Designing a minibinder against a Chloroflexota nitroreductase

The target is a nitroreductase from Chloroflexota, or possibly one domain of it: MNEWQKRNDEVIKQFRANGGKVEGWAPLILMTTTGAKSGQPRIIPLMHVSDGDRVLAIASKGGSVKHPEWYLNILAHPEVTVEVGNEKYDAVARVLTGAEREKAFARAAEVFPPYAEYQKKAPREIPVIALERRAR

The starting minibinder, our initial parent sequence, is: SPSPAEIAALRKFISMILIEYGVFDYDPGDPDYPTEEEVFRIVKKYYPKISDDEIRAEIRKVMKEFQ

In silico complex, binder last:
């Protein structure tokens, strides 16, 4: 296991051990996707951005021309698992569009103002994803 | 000099930048991996009263955890 993977695993371990808190970090969630190419589960920490009773995931990649890998995974396999605090639940990743997307992006930019700068930099519309609880 | 609370807020802000660059999603060898200068440019906009040297020191500390 390389040093990068060890650091990711340590963040996940601390998250799970401390009720979703990792000291020195912004509030996080964990999202488990299915790798679009590998088919393997991929756990990824993301910034916690809430929108009422749902969680948002913003595919900013700092305003890069490329989408983050987790976004490609959820397009291929929209069924995900979300961990927030001590809670773990199944969700469906839904890519928001139109007015719903615009309102959600504005909400995200309230939490983290640099999102607006990333949207200006990106030659693409940054996807905004709602992680919506599955009823079960 | 910034207070411990200001340093903690700065470190959290740096971590948000890194999360959004996708550092959990790919390794430091990726050409899209953020550079210290890219992170500094963003941080300086939001923390203009913290000295450049102190901002750079905190960026290095946080980024070392991802490399």
């Amino acid at each position: 296991m390389n040093e990068w993977q060890k650091r990711n695993d340590e963040v996940i371990k601390q998250f799970r051990a401390n009720g979703g808190k990792v000291e020195g970090w912004a509030p996080l969630i964990l999202m488990t996707t299915t790798g679009a190419k590998s088919g393997q589960p991929r756990i990824i920490p993301l910034m916690h951005v809430s929108d009422g009773d749902r969680v948002l995931a913003i595919a900013s990649k700092g305003g890069s021309v490329k989408h983050p890998e987790w976004y490609l995974n959820i397009l291929a396999h929209p069924e995900v698992t979300v961990e927030v605090g001590n809670e773990k639940y199944d969700a469906v990743a839904r890519v928001l569009t139109g007015a719903e997307r615009e309102k959600a992006f504005a909400r995200a930019a309230e939490v983290f103002p640099p999102y607006a700068e990333y949207q200006k930099k990106a030659p693409r519309e940054i996807p905004v994803i709602a992680l919506e609880r599955r009823a079960r | 000099s910034p207070s411990p609370a200001e340093i903690a807020a700065l470190r959290k802000f740096i971590s948000m930048i890194l999360i959004e660059y996708g550092v959990f999603d790919y390794d430091p060898g990726d050409p899209d991996y953020p550079t210290e200068e890219e992170v500094f440019r963003i941080v300086k906009k939001y923390y203009p009263k913290i000295s450049d040297d102190e901002i750079r020191a905190e960026i290095r500390k946080v980024m070392k955890e991802f490399q």

Every structure and binding effect described here is computed rather than measured.

How does K45H stack up against the parent sequence? Prediction: roughly level. K45, in the binder's second helix, forms a salt bridge with target E117, whereas histidine finds no lasting partner. The bridge appears dispensable, and the parent stays as it is.

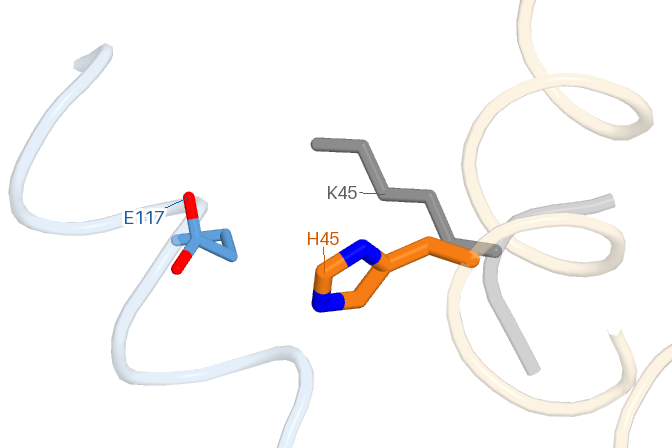
K45H beside target E117, with the old side chain in gray, the new one in orange and the target in blue. Only one of the repeated predictions is pictured each time, with dashes for its possible hydrogen bonds; the text goes by what most predictions agree on, which may be fewer bonds.

Which way does K12R/E65R move binding? Prediction: no real change. In the binder's first helix, R12 rests against target W25, which lysine only grazed. In its third helix, position 65 loses a backbone hydrogen bond to target R7. Neither mutation is kept.

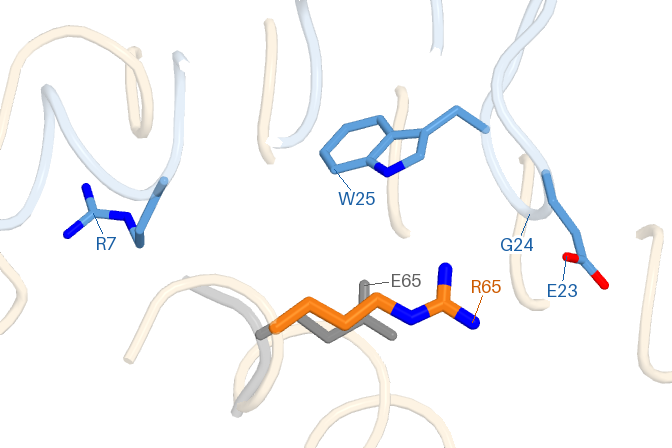
E65R with target R7, E23, G24 and W25.

Would F24A/F66Y make a stronger or a weaker candidate? Prediction: weaker, so it is dropped. The binder's loop residue F24 lies against target N8, V11, W25, I44 and P45, while alanine reaches only N8. In the third helix, Y66 gives up target W25 and trades a backbone hydrogen bond to target R7 for packing. Losing the well-surrounded F24 ring is a plausible cause, though this design cannot separate the mutations.

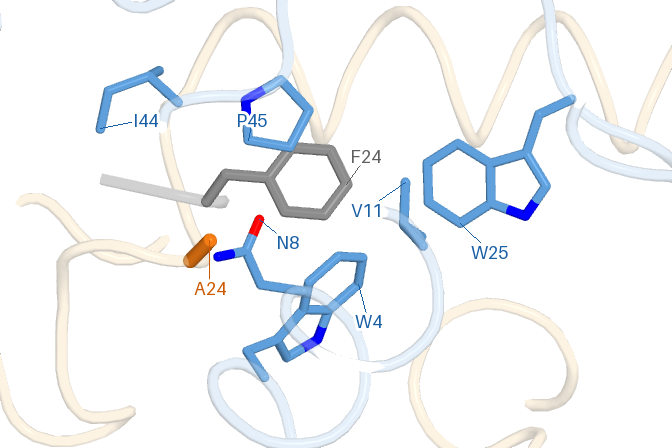
F24A with target W4, N8, V11, W25, I44 and P45.

Does R11L/K12Y damage the interface? Prediction: no, binding likely holds. Both positions sit in the binder's first helix, at the rim of the interface. L11 loses arginine's faint touch on target G24, while Y12 spreads over target W25, A26 and P27. The added contact brings no evident benefit, and the parent stands.

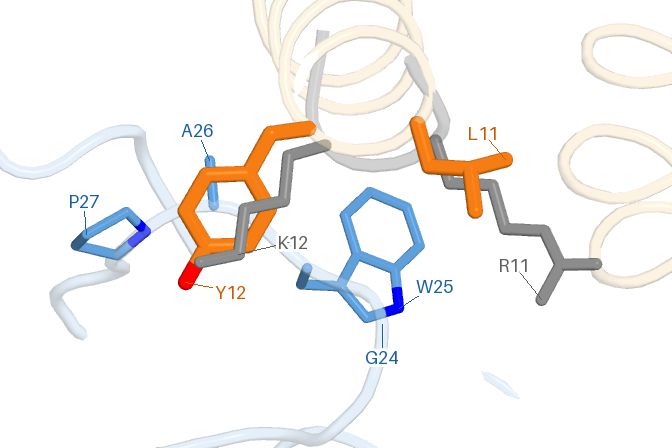
R11L/K12Y with target G24, W25, A26 and P27.

Is it fair to claim that Y21S binds better than the parent sequence? Prediction: yes, far better. Y21, at the end of the binder's first helix, presses against target G62 and Y118, while serine merely brushes target K61 and G62. Elsewhere, binder E65 gains a hydrogen bond to target W25, and other contacts come and go. These changes do not readily explain so large a gain, but the bulky ring may have crowded the target loop around G62. Y21S joins the parent sequence.

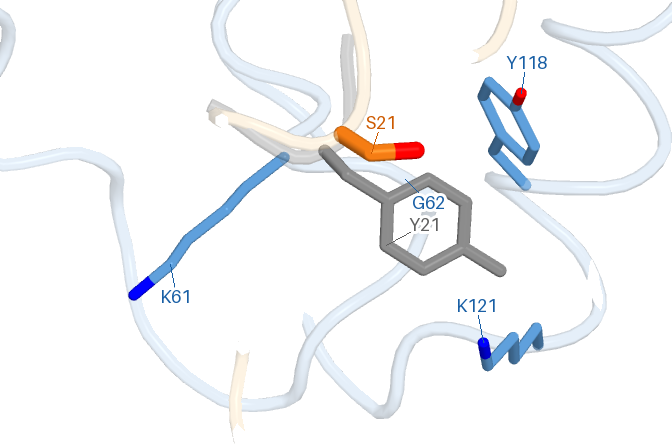
Y21S with target K61, G62, Y118 and K121.

Might M16Q bind more poorly? Prediction: no, binding should be similar. In the binder's first helix, glutamine meets target A26, M47 and F112 just as methionine does. Both side chains are flexible and similar in length, which may matter more here than polarity. The parent keeps M16.

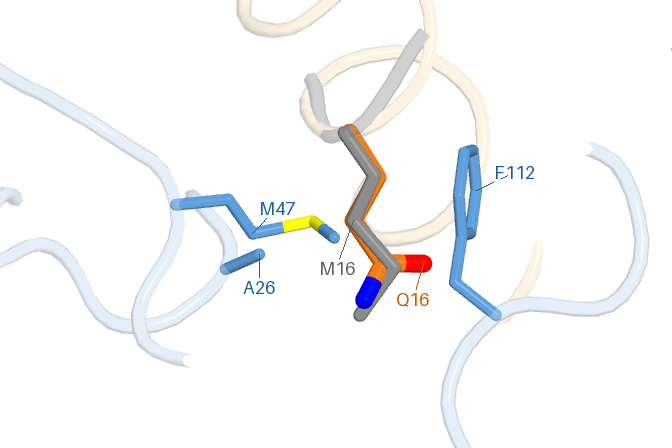
M16Q with target A26, M47 and F112.

How does D25E/Y26I compare with the parent sequence? Prediction: ahead of it. In the current parent, the binder's loop residue D25 only skims the target. The longer E25 lies along target I44, P68 and E69 and hydrogen-bonds to the backbone of E69 and W70, while its own backbone bonds to target W4.

Next door, I26 gives up tyrosine's contacts with target R7 and K61, and binder D32 gains a salt bridge to that lysine. Glutamate's reach may help seat the loop, but the credit belongs to the pair. Both mutations join Y21S in the parent sequence.

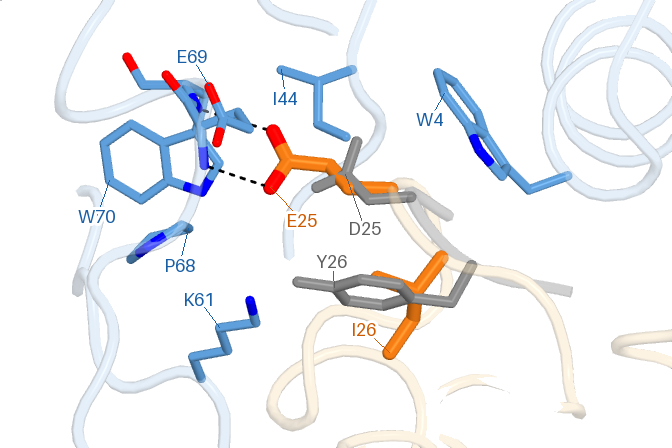
D25E/Y26I with target W4, I44, K61, P68, E69 and W70.

Does K12N shift binding up or down? Prediction: neither way. Asparagine settles against target A26, which lysine hardly reached. As with arginine and tyrosine, closer contact at this rim position seems to count for little, so K12 stays.

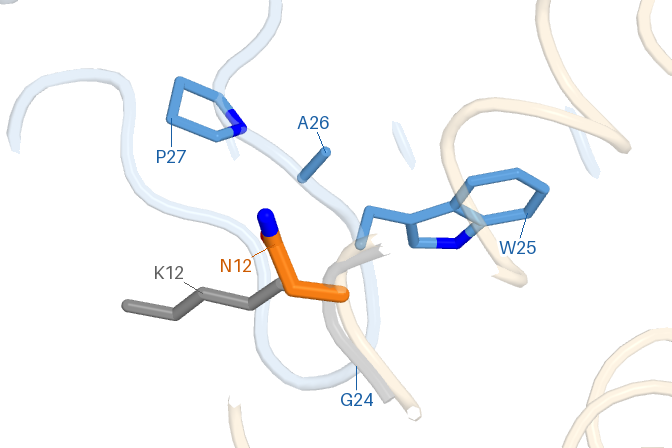
K12N with target G24, W25, A26 and P27.

Is I19T/V23W a stronger or a weaker candidate? Prediction: it seems equivalent. In the binder's first helix, I19 meets the hydrophobic target residues L28, L46 and M47, and the smaller threonine retains only L46. In the binder's loop, W23 adds packing against target R7 and W25. A loss and a gain may cancel, or both may be minor. The parent is unchanged.

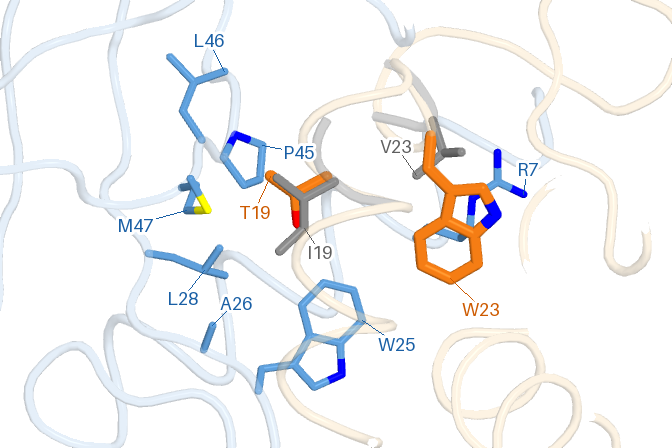
I19T/V23W with target R7, W25, A26, L28, P45, L46 and M47.

Does F66Y on its own harm the interface? Prediction: no, binding likely holds. Tyrosine preserves phenylalanine's contact with target W25 and its backbone hydrogen bond to target R7. This points toward F24A as the trouble in the earlier pair, although the parent then was different. F66 stays.

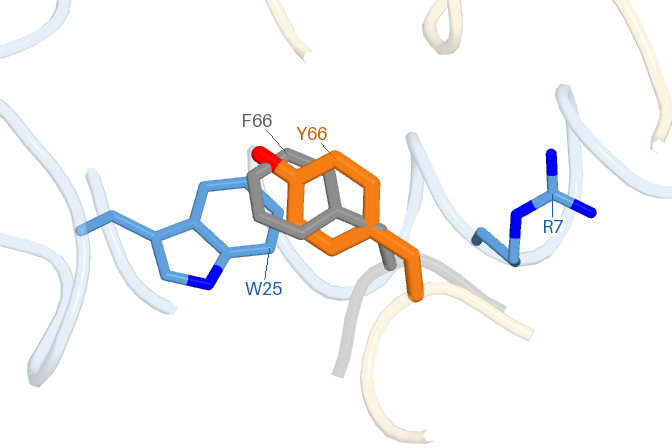
F66Y with target R7 and W25.

Would you agree that R11A/E20V is a better binder than the parent sequence? Prediction: no, it is about equal. Binder position 11 remains peripheral. In the first helix, V20 loses glutamate's hydrogen bond to target Y115, but still nestles against target M47, F112 and Y115 and adds Y118. Its backbone bonds to target S60, K61 and G62 survive, suggesting that this site does not need a negative charge. Neither mutation is carried forward.

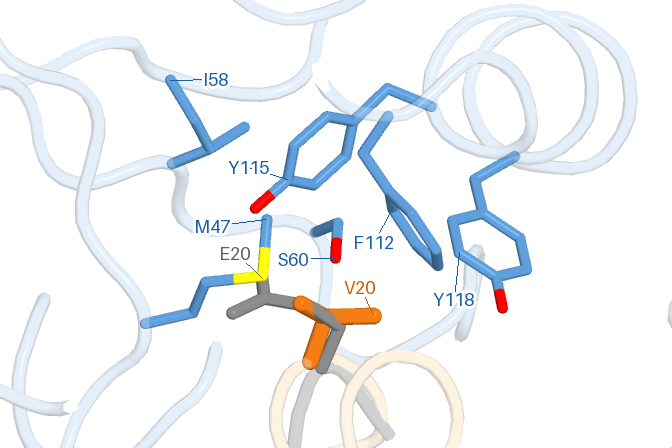
E20V with target M47, I58, S60, F112, Y115 and Y118.

Should we expect poorer binding from I17V/F66Y? Prediction: no, it should be similar. Valine, though shorter than isoleucine, still reaches target F112 from the binder's first helix. Y66 stays against target W25 and touches target R7 without the backbone hydrogen bond. Both conservative mutations seem tolerated, and the parent stands.

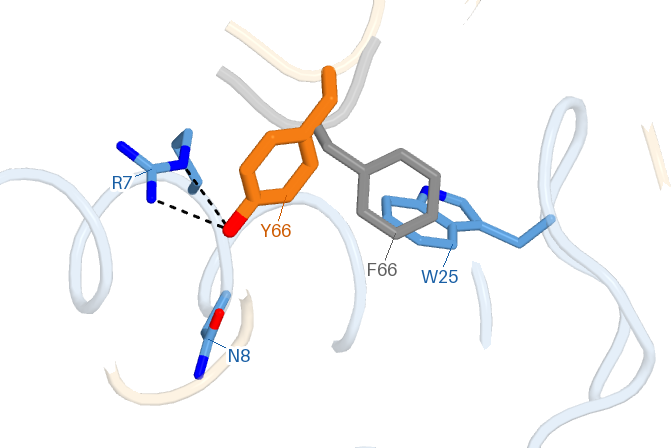
F66Y with target R7, N8 and W25.

Where does V23M/E25W stand relative to the parent sequence? Prediction: roughly level. In the binder's loop, M23 keeps its backbone bond to target R7 and adds contact with target W25. The binder's new tryptophan loses glutamate's hydrogen bonds to target E69 and W70, but covers target W4, I44, K61, P68 and W70. Broad packing may substitute for polar bonds here. Neither mutation is adopted.

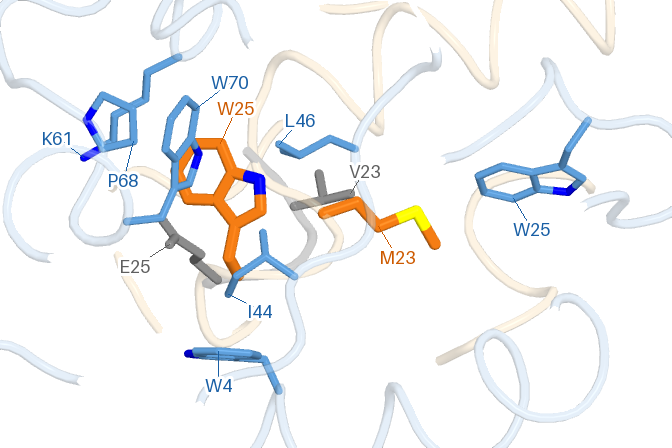
V23M/E25W with target W4, W25, I44, L46, K61, P68 and W70.

In which direction does M16L/F66Y take binding? Prediction: downward, so the parent is retained. L16 touches target A26, M47 and F112, as methionine did, and Y66 again loses the backbone bond to target R7. Since F66Y alone is neutral on this parent, M16L is the likely cause. Its unchanged partners do not explain why, but leucine's branched shape may fit less well than the longer methionine or glutamine.

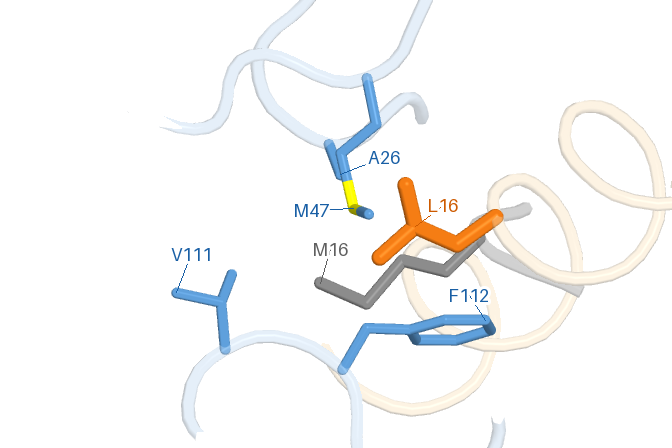
M16L with target A26, M47, V111 and F112.

Would S15Y/V23Q be a stronger or a weaker candidate? Prediction: far weaker, and it is set aside. S15, in the binder's first helix, sits against target W25 and hydrogen-bonds to the backbone of target A26. Tyrosine touches target G24 and W25 but loses that bond, while Q23 keeps valine's backbone bond to target R7. Position 23 has accepted other large residues, so suspicion falls on replacing the small serine, though neither mutation is tested alone.

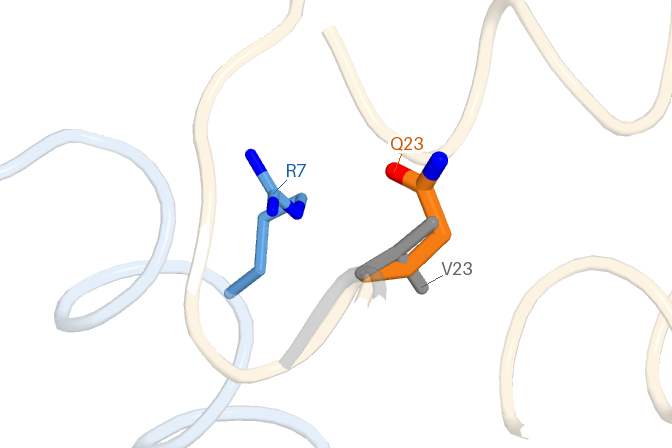
V23Q with target R7.

Does E20R damage the interface? Prediction: yes, binding likely suffers badly. Arginine retains glutamate's contacts with target M47, F112 and Y115 and the backbone bonds to target S60, K61 and G62, so the contacts give no explanation. A long, positively charged side chain may be costly to bury among these largely hydrophobic residues, especially near target K61. E20 stays.

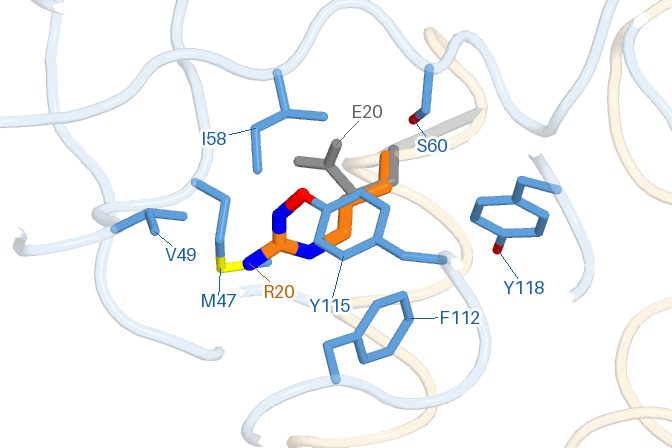
E20R with target M47, V49, I58, S60, F112, Y115 and Y118.

Can we claim that E25Y binds better than the parent sequence? Prediction: no, it is about equal. Like tryptophan at this loop position, tyrosine gives up the hydrogen bonds to target E69 and W70, and it lays its ring against target I44, K61, P68 and W70. The trade again looks even, and E25 remains.

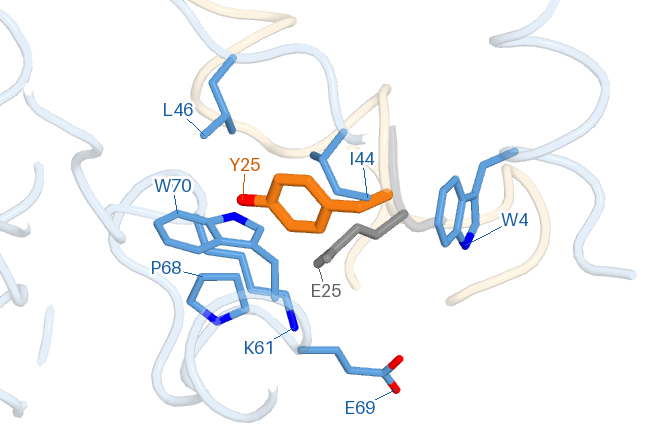
E25Y with target W4, I44, L46, K61, P68, E69 and W70.

Might F66M weaken binding? Prediction: no, it should be similar. Methionine maintains both the contact with target W25 and the backbone bond to target R7, although neighboring binder E65 loses its hydrogen bond to target W25. An aromatic ring seems optional at this end of the third helix. The parent keeps F66.

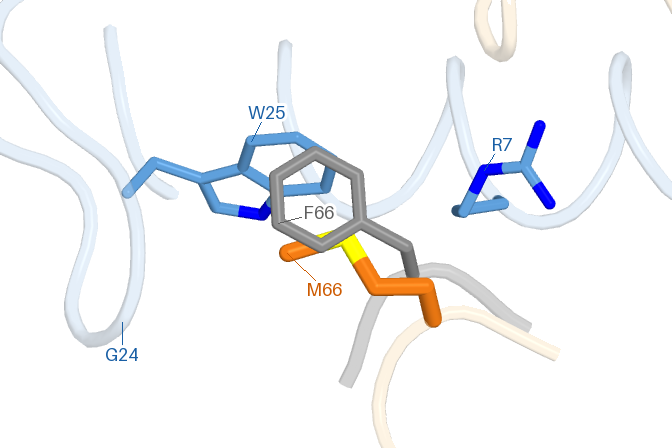
F66M with target R7, G24 and W25.

How does E20T/E65R fare against the parent sequence? Prediction: roughly level, and it is not carried forward. T20 packs much as valine did, keeps the backbone bonds, and hydrogen-bonds to target Y118 instead of Y115. R65 loses glutamate's hold on target W25 and only grazes target E23. Position 20 again appears to accept a compact, uncharged side chain.

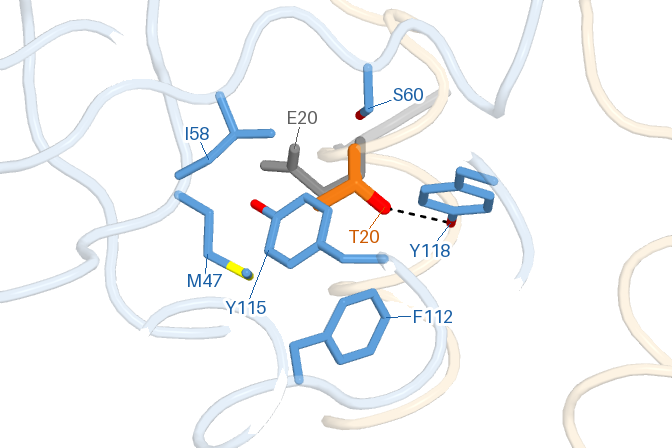
E20T with target M47, I58, S60, F112, Y115 and Y118.

The best design overall carries Y21S/D25E/Y26I and is predicted to bind far better than the start: SPSPAEIAALRKFISMILIESGVFEIDPGDPDYPTEEEVFRIVKKYYPKISDDEIRAEIRKVMKEFQ

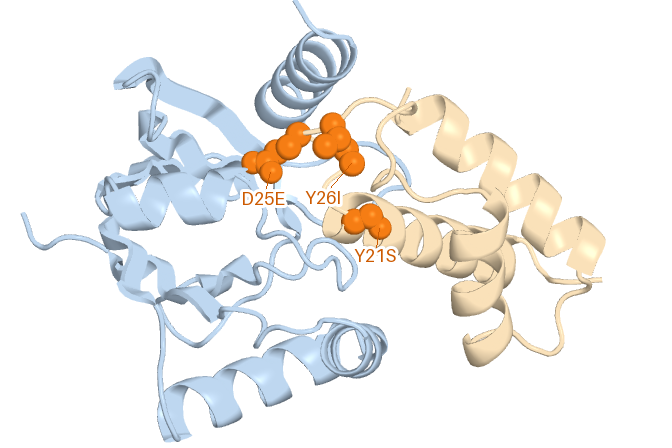
The final complex, with the target in pale blue, the binder in pale orange and the side chains that differ from the start as orange spheres.

The predictions favor a binder whose first helix lays F13, M16, I17 and I19 across the hydrophobic target surface around L28, L46, M47, F112 and P114, with binder I42 and Y46 alongside. Position 16 suits a long, flexible methionine or glutamine. Position 20 holds the target's S60 to G62 loop through its backbone and accepts glutamate, valine or threonine. A small serine is strongly favored over tyrosine at 21, and probably at 15 too.

In the binder's loop, the predictions favor keeping the F24 ring and pairing I26 with glutamate at 25, where a large aromatic serves about as well. Position 66 can meet target W25 with phenylalanine, tyrosine or methionine, while binder positions 11, 12, 45 and 65 appear forgiving. The choices to avoid are arginine at 20, tyrosine at 21 and, on the less direct evidence of paired mutations, leucine at 16, alanine at 24 and tyrosine at 15.